Our target was a bacterial restriction endonuclease subunit S, or possibly one domain of it: MDALTTPLPKDWQKVRLGDIAEIKRGVRITKNELDVFGKYPVVSGGVGFLGYTNNFNRYENTITIAQYGTAGYVNFQKNKFWANDVCFCVYPNKDVIKNIFLYYFLKVN

Our starting design was a 70-residue minibinder: ELDIRNIDVRVALSPDGRLRFRAPPNSSNFRRLSREELEEILAEGRAVAAKYGGELWVLPDGIVVFSYPR

Backbone model:
């Protein structure tokens, strides 16, 4: 159990994730647009990539939440990729929180 | 269905001017990690926090709190 280095605050404010980050939905890709030899992975609703394609619509170092059913799968994309329509990209406000910190916060909680 | 924009996040300003973040109690928005997965992710998160002068705590009820410089 980690020791606290400072006292915990008592006055927590409730905010929504959408208040501290932009949420951008992916764009539907069709089966005809997939290419097994494509450069860029397609991030969709599953744990792994749906496939590959020759175009990207999102840049590296991006938080993704794949929405499948009632739960999300949180990941961090280190390379350019295509976000499918069940994948949401999360772009935190840099004045509030760094993207890599928000990723770990979302992943563990 | 999961409404990502409306995920509840708790934020507080500490006396030293840092922002702190936590989930509300009993939050269950994402796929739960196994104990081994959680320990690995927490170790990674602590390393990142230390690199940037931040901190990570695990509260007695299991809620994880992050503290960051801006």

The site had several parts. The binder's first strand paired with the target strand at Gln13 and Val15, while its N-terminal loop reached target Ile23, Ile65 and Phe88. A second binder loop lay against target Gly72 and Val74, and the binder's helix covered the target helix running from Ile100 to Val108. Every structure and every effect on binding here came from computation, not experiment.

We begin with R31E. Binder Arg31 shared a backbone hydrogen bond with target Gly72, rested on Tyr73 and sat near the like charge of Lys107. Put simply, the variant was predicted to stick just as before, and it was set aside. The glutamate kept the backbone bond and touched target Tyr68 and Tyr73, suggesting that charge mattered little here.

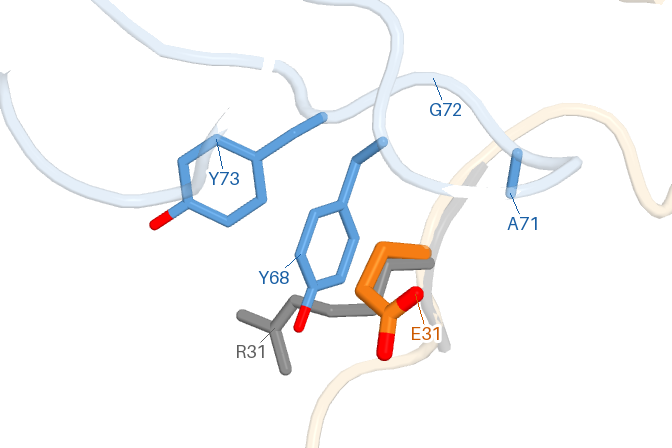
R31E is shown with the old side chain in gray, the new one in orange, and target Tyr68, Gly72 and Tyr73 in blue. Dashes in these pictures mark polar contacts in a single prediction; only those that persist from model to model count as bonds in the text.

Next came L2Y/V9Y/V11N/Y52N. Binder Leu2 touched target Gln67, the two valines paired with the target strand, and binder Tyr52 leaned on target Lys98 and Phe101. Where these substitutions were made, predicted affinity fell sharply. No reliable binding arrangement emerged. Tyrosine may have been too large for Val9's place among target Val15, Leu17 and Phe105, but that substitution was not isolated.

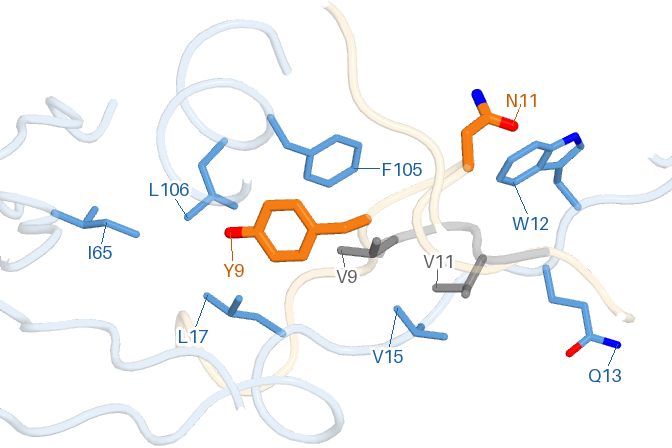
V9Y and V11N appear with target Gln13, Val15, Leu17 and Phe105.

R22I/L42V changed binder Arg22, which lay on target Trp12, and binder Leu42, which met target Val108. Relative to the best design so far, still the starting one, the pair weakened the modelled association. Ile22 still reached the tryptophan, but Val42 only grazed its partner, and binder Arg20 lost its hold on target Pro7, Pro9 and Trp12. Either loss could have contributed.

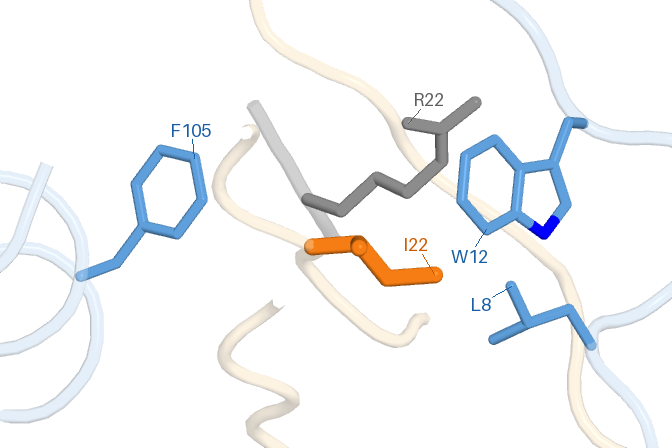
R22I appears with target Leu8, Trp12 and Phe105.

In F21K/V48F, binder Phe21 had nestled against target Val96, Ile97 and Phe105, and binder Val48 against target Ile100, Phe101 and Tyr104. For this binder, the pair greatly hindered predicted binding. The complex could not be modelled with confidence. A charge in a greasy patch and crowding between the helices were both plausible causes.

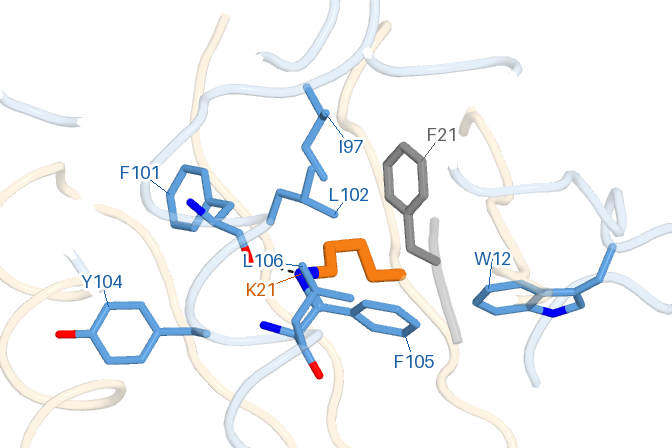
F21K is drawn with target Ile97, Phe101 and Phe105.

R5L/N6W/D8W/N29L replaced four polar residues. Binder Arg5 hydrogen-bonded to the target backbone at Leu17, Gly18 and Ile23, while binder Asn6, Asp8 and Asn29 met target Arg16, Lys14 and Gly72, respectively. Built from the best design so far, this variant was predicted to be much the weaker binder. Its placement was uncertain; perhaps bulky hydrophobic groups suited these polar surroundings poorly.

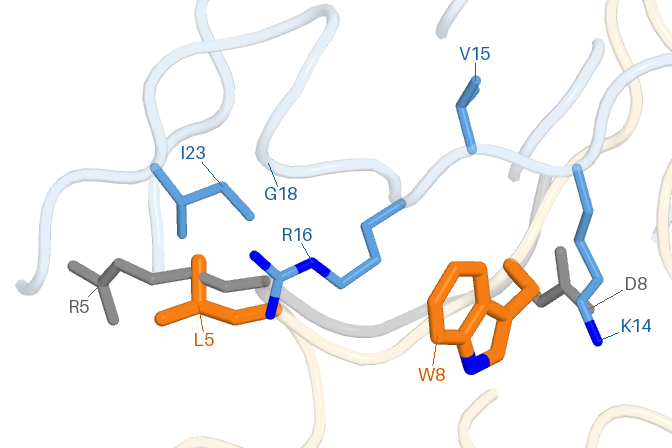
R5L and D8W appear with target Lys14, Arg16, Gly18 and Ile23.

Now consider I7L/R10E/L19E/F30Y. Binder Ile7 touched target Leu17, binder Arg10 lay on target Trp12 and Lys14, and binder Leu19 skimmed target Val96. Binder Phe30 sat among target Ile65, Gly72, Val74 and Leu106. Under these substitutions, computed affinity moved far downward, leaving no dependable structure. Burying a hydroxyl at position 30 was one possible cost among several.

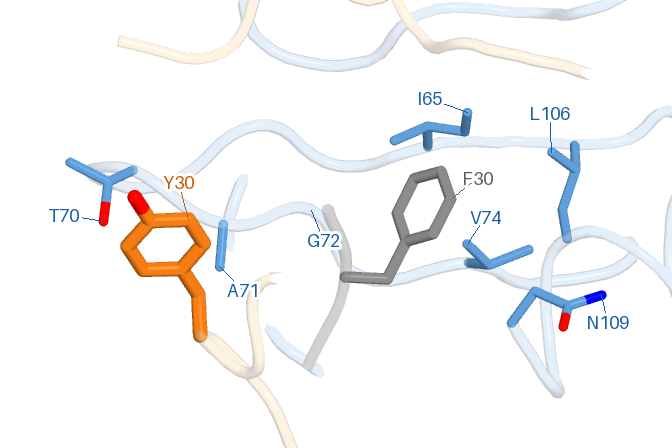
F30Y is overlaid on the earlier design's pose, with target Ile65, Gly72, Val74 and Leu106.

E1N/P60W altered two loops. Binder Glu1 only brushed target Gln67 and Gly69, and binder Pro60 had no lasting contact. Put simply, the variant was expected to stick far less tightly. It could not be placed reliably, and the old contacts did not explain why. Losing the proline might have disturbed the binder's own fold.

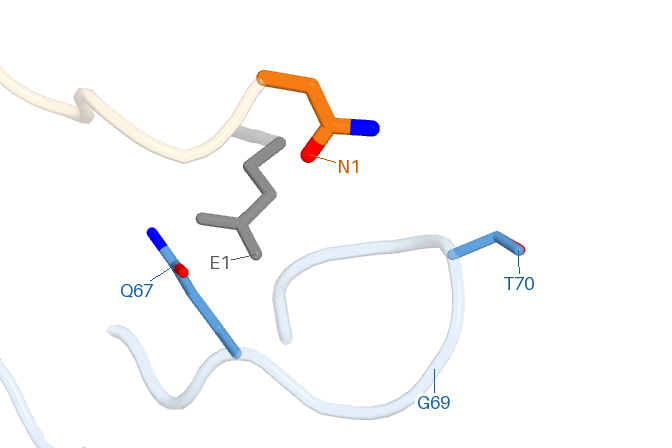
E1N is drawn with target Gln67, Gly69 and Thr70.

V11L changed binder Val11, which held target Gln13 backbone to backbone. Where this substitution was made, predicted affinity climbed, giving a new best design so far. Leu11 kept the hydrogen bond and also reached target Val15. The longer side chain probably added hydrophobic contact across the paired strands without disturbing their alignment.

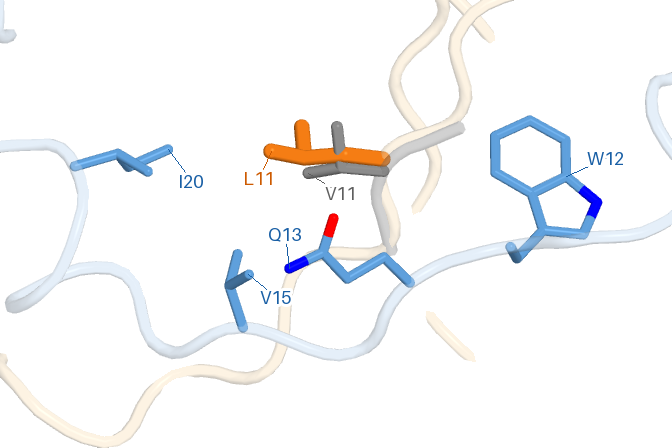
V11L appears with target Gln13, Val15 and Ile20.

On that background, I7V shortened binder Ile7, which met target Leu17 through both a backbone bond and packing. Relative to the best design so far, it did not appreciably alter the modelled association, and the variant was not kept. Valine preserved both interactions, so the extra methyl group seemed dispensable.

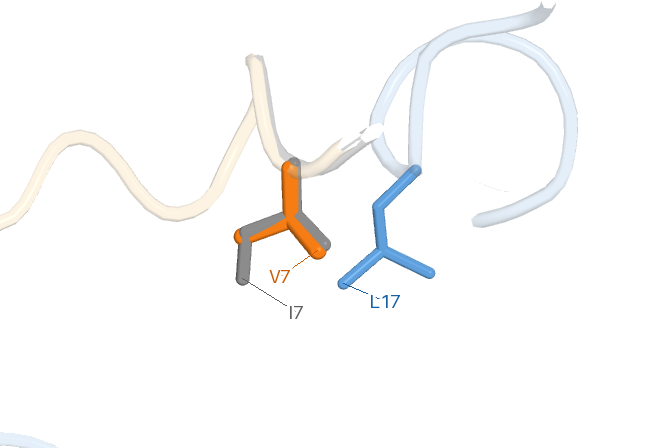
I7V is shown beside target Leu17.

Then came R31M/I41Y/G45R/R70N. Binder Arg31 met target Gly72 and Tyr73, and binder Arg70 bonded to the backbone of target Asp95. In the binder's helix, Ile41 touched target Tyr104, Lys107 and Val108, while Gly45 just reached that tyrosine. For this binder, the combination severely hindered predicted binding. No trustworthy complex resulted, possibly because larger side chains at 41 and 45 held the helices apart.

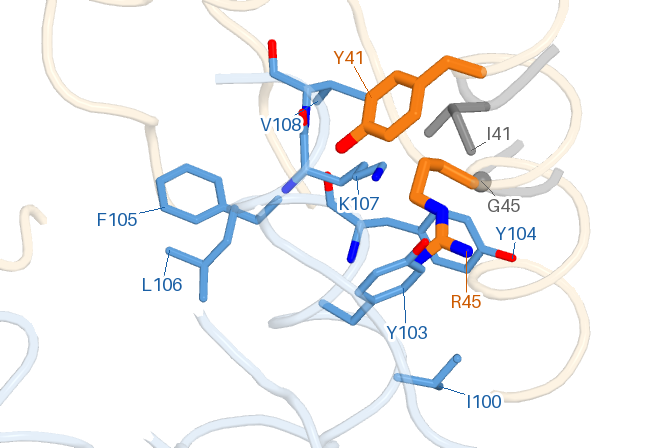
I41Y and G45R are overlaid on the earlier design's pose, with target Tyr104, Lys107 and Val108.

In N6E/P24R, binder Asn6 had hydrogen-bonded to target Arg16, and binder Pro24 had no regular partner. Built from the best design so far, this variant was the stronger binder by prediction, and both substitutions were carried forward. Glu6 formed a salt bridge with target Arg16, while binder Arg24 only grazed target Val108 and Asn109. Charge pairing was an appealing explanation, but neither substitution was tested alone.

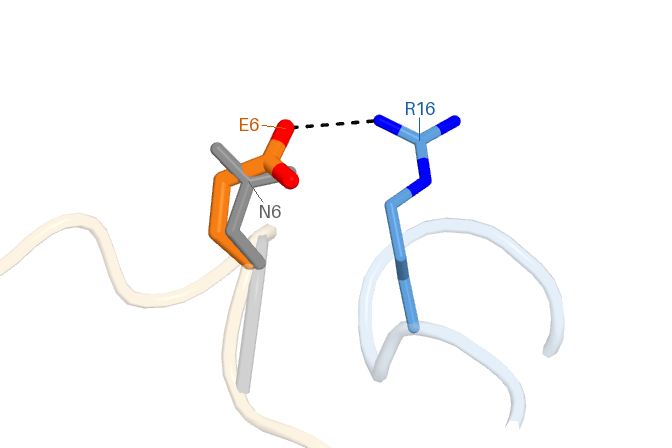
N6E is shown beside target Arg16.

I7V was then tried on this new background, where binder Ile7 still bonded to and rested against target Leu17. Under the substitution, computed affinity hardly moved, and isoleucine stayed. Valine again made the same contacts, apparently offering enough hydrophobic surface for this spot.

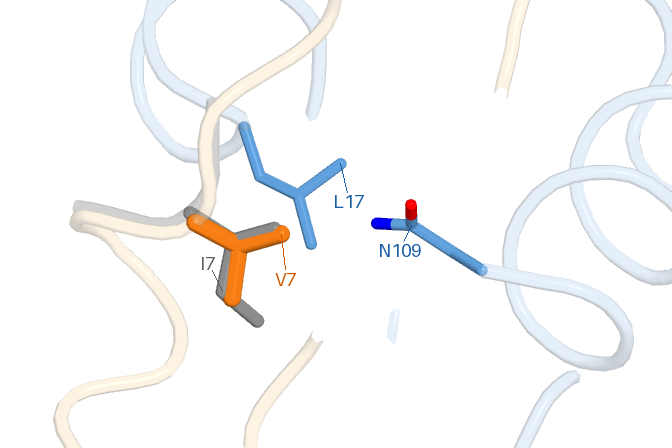
I7V appears with target Leu17 and Asn109.

E6N/R22F changed binder Glu6, the partner of target Arg16, and binder Arg22, which lay on target Trp12. Put simply, the variant was predicted to stick about as before, and it was not adopted. Asn6 touched the arginine without a salt bridge, Phe22 shifted to target Leu8 and Pro9, and binder Ser28 gained a backbone bond to target Asn109. Either the new contacts compensated, or the bridge was worth little.

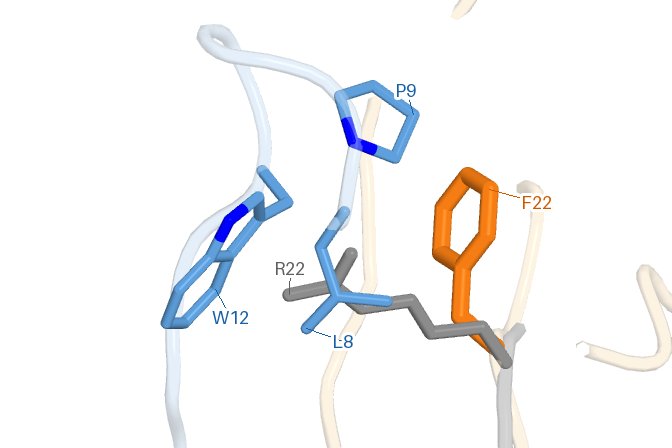
R22F is drawn with target Leu8, Pro9 and Trp12.

Next was R5A/E44W/E55D/L59S. Binder Arg5 engaged target Leu17, Gly18 and Ile23, and binder Glu44 hydrogen-bonded to target Tyr104. Binder Glu55 brushed target Asp2, and binder Leu59 touched target Leu8. Where these substitutions were made, predicted affinity dropped steeply. Ala5 kept only its backbone bonds, Trp44 met the tyrosine without a hydrogen bond, and Asp55 and Ser59 made no persistent contact. The losses probably added up.

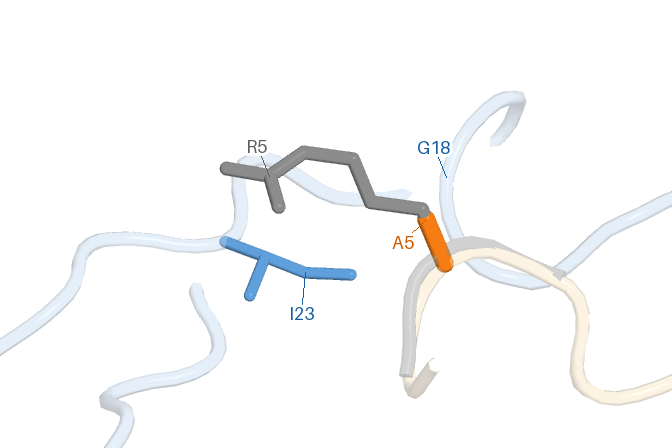
R5A appears with target Gly18 and Ile23.

In E1D/I7V/A49L/Y52E, binder Glu1 had no steady partner, and binder Ile7 met target Leu17. Binder Ala49 scarcely reached target Phe101, while binder Tyr52 leaned on target Lys98 and Phe101. Relative to the best design so far, the set strengthened the modelled association, and all four were kept. Leu49 now contacted target Ile100, Phe101 and Tyr104, and Glu52 formed a salt bridge with target Lys98 while still touching Phe101. Contacts at positions 1 and 7 were unchanged, so the helix substitutions were the likelier contributors, though neither was isolated.

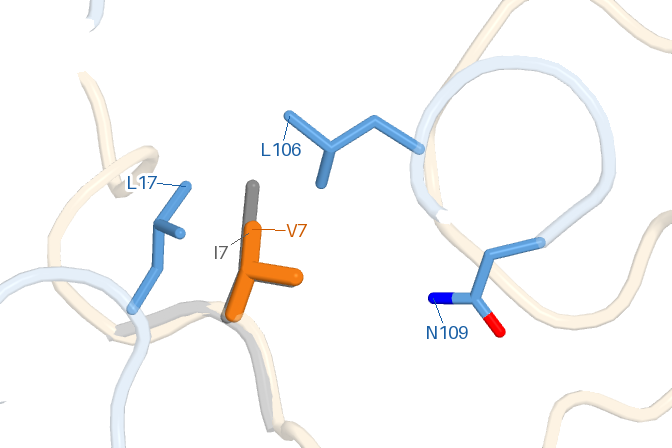
I7V is drawn with target Leu17, Leu106 and Asn109.

L2M replaced binder Leu2, which rested on target Gln67. For this binder, the substitution was computed to be binding-neutral, and leucine remained. Met2 traded that packing for a backbone hydrogen bond to the same glutamine, suggesting little preference between these two side chains.

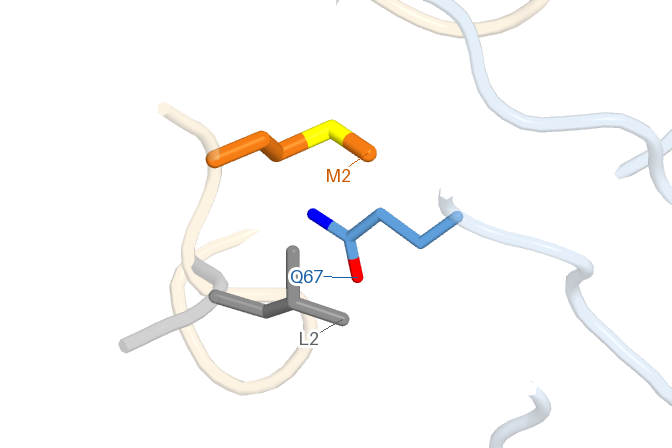
L2M is shown near target Gln67, with the old binder overlaid on the new pose.

I4P changed binder Ile4, which sat against target Ile23, Ile65 and Phe88. Built from the best design so far, the variant was predicted to be neither stronger nor weaker, and it was set aside. Proline reached the same partners, so its compact nonpolar ring apparently served as well.

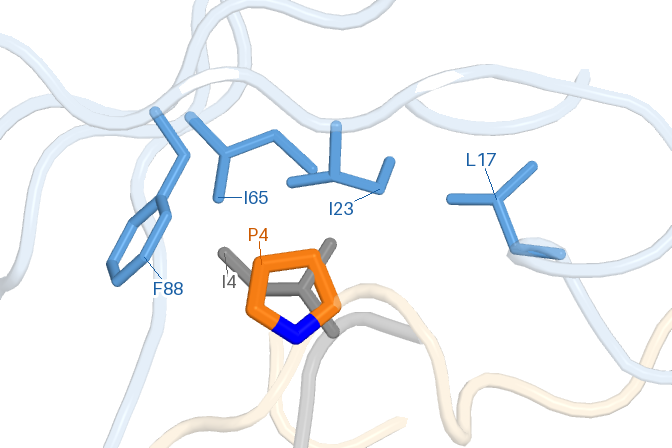
I4P appears with target Ile23, Ile65 and Phe88.

I4Y/F30V/L38Q/E52R changed that same isoleucine, along with binder Phe30, which sat among target Ile65, Gly72, Val74 and Leu106. Binder Leu38 had touched target Val108, and binder Glu52 had paired with target Lys98. Under these substitutions, expected affinity moved sharply downward. Tyr4 lost target Ile23, Val30 held only target Gly72, Gln38 made no lasting contact, and Arg52 touched target Ile100 and Phe101 but lost the salt bridge. Poorer hydrophobic packing and the charge reversal may both have contributed.

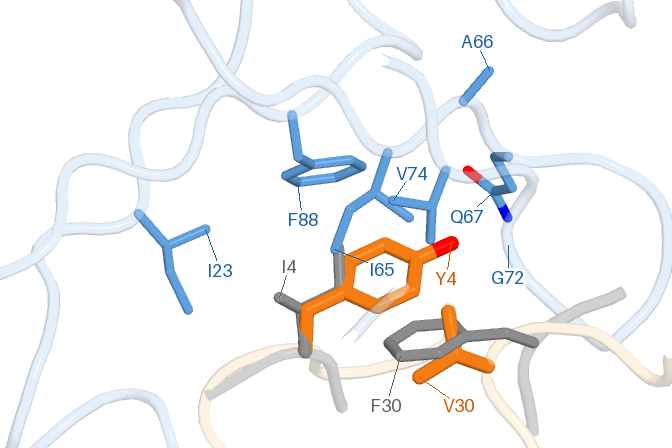
I4Y and F30V are drawn with target Ile23, Ile65, Gly72, Val74 and Phe88.

R20H replaced binder Arg20, which lay on target Trp12. Put simply, the variant was predicted to stick much as before, and arginine stayed. Histidine touched target Pro9 as well as Trp12, suggesting that either flat group could cover this surface.

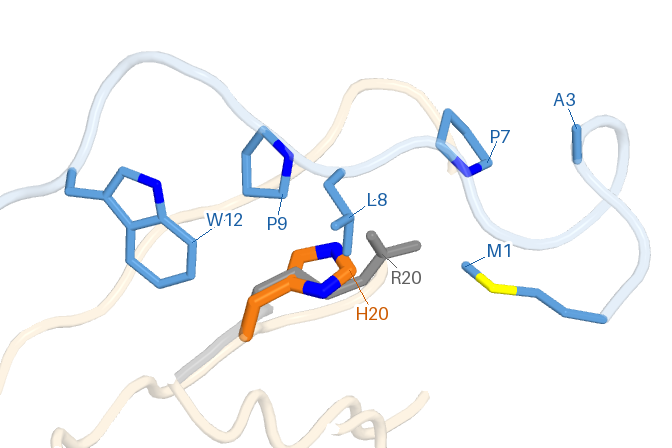
R20H appears with target Pro7, Leu8, Pro9 and Trp12.

The best design overall combined V11L, N6E/P24R and E1D/I7V/A49L/Y52E. Its interface was modelled with confidence, and it was predicted to bind far better than the start. Here is its sequence: DLDIREVDVRLALSPDGRLRFRARPNSSNFRRLSREELEEILAEGRAVLAKEGGELWVLPDGIVVFSYPR

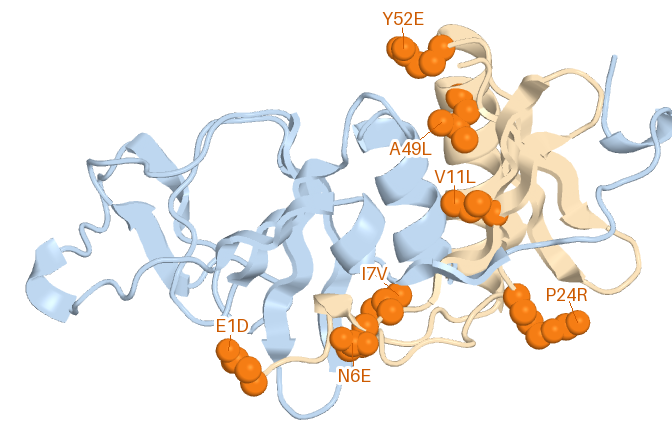
The whole final complex is shown with the target in pale blue, the binder in pale orange, and the side chains that differ from the start as orange spheres.

So what did this target want from a binder? The predictions favored backbone pairing through binder positions 5, 7, 9 and 11, supported by aliphatic side chains: isoleucine or valine at 7, valine at 9 and leucine at 11, the only gain traced to a single substitution. They accepted compact isoleucine or proline at 4, and the best design retained Arg5 and the hydrophobic rings of Phe21 and Phe30.

Along the binder's helix, the favored design presented Leu38, Ile41, Val48 and Leu49 to the target's nonpolar face, with Glu44 bonding to target Tyr104 and binder Phe66 and Tyr68 packing alongside. Glutamates at binder positions 6 and 52 complemented target Arg16 and Lys98, although their separate worth remained uncertain. Binder positions 2, 20 and 31 each tolerated the substitution tried alone.

The predictions disfavored variants that put bulk at binder positions 9, 41, 45 or 48, placed a charge at 21, altered Phe30, shortened Arg5 or Leu42, or made the polar stretch from 5 to 8 greasy. Even E1N/P60W, with little direct contact, fared poorly. All those warnings came from combined substitutions, so they mark places for caution rather than rules for individual residues.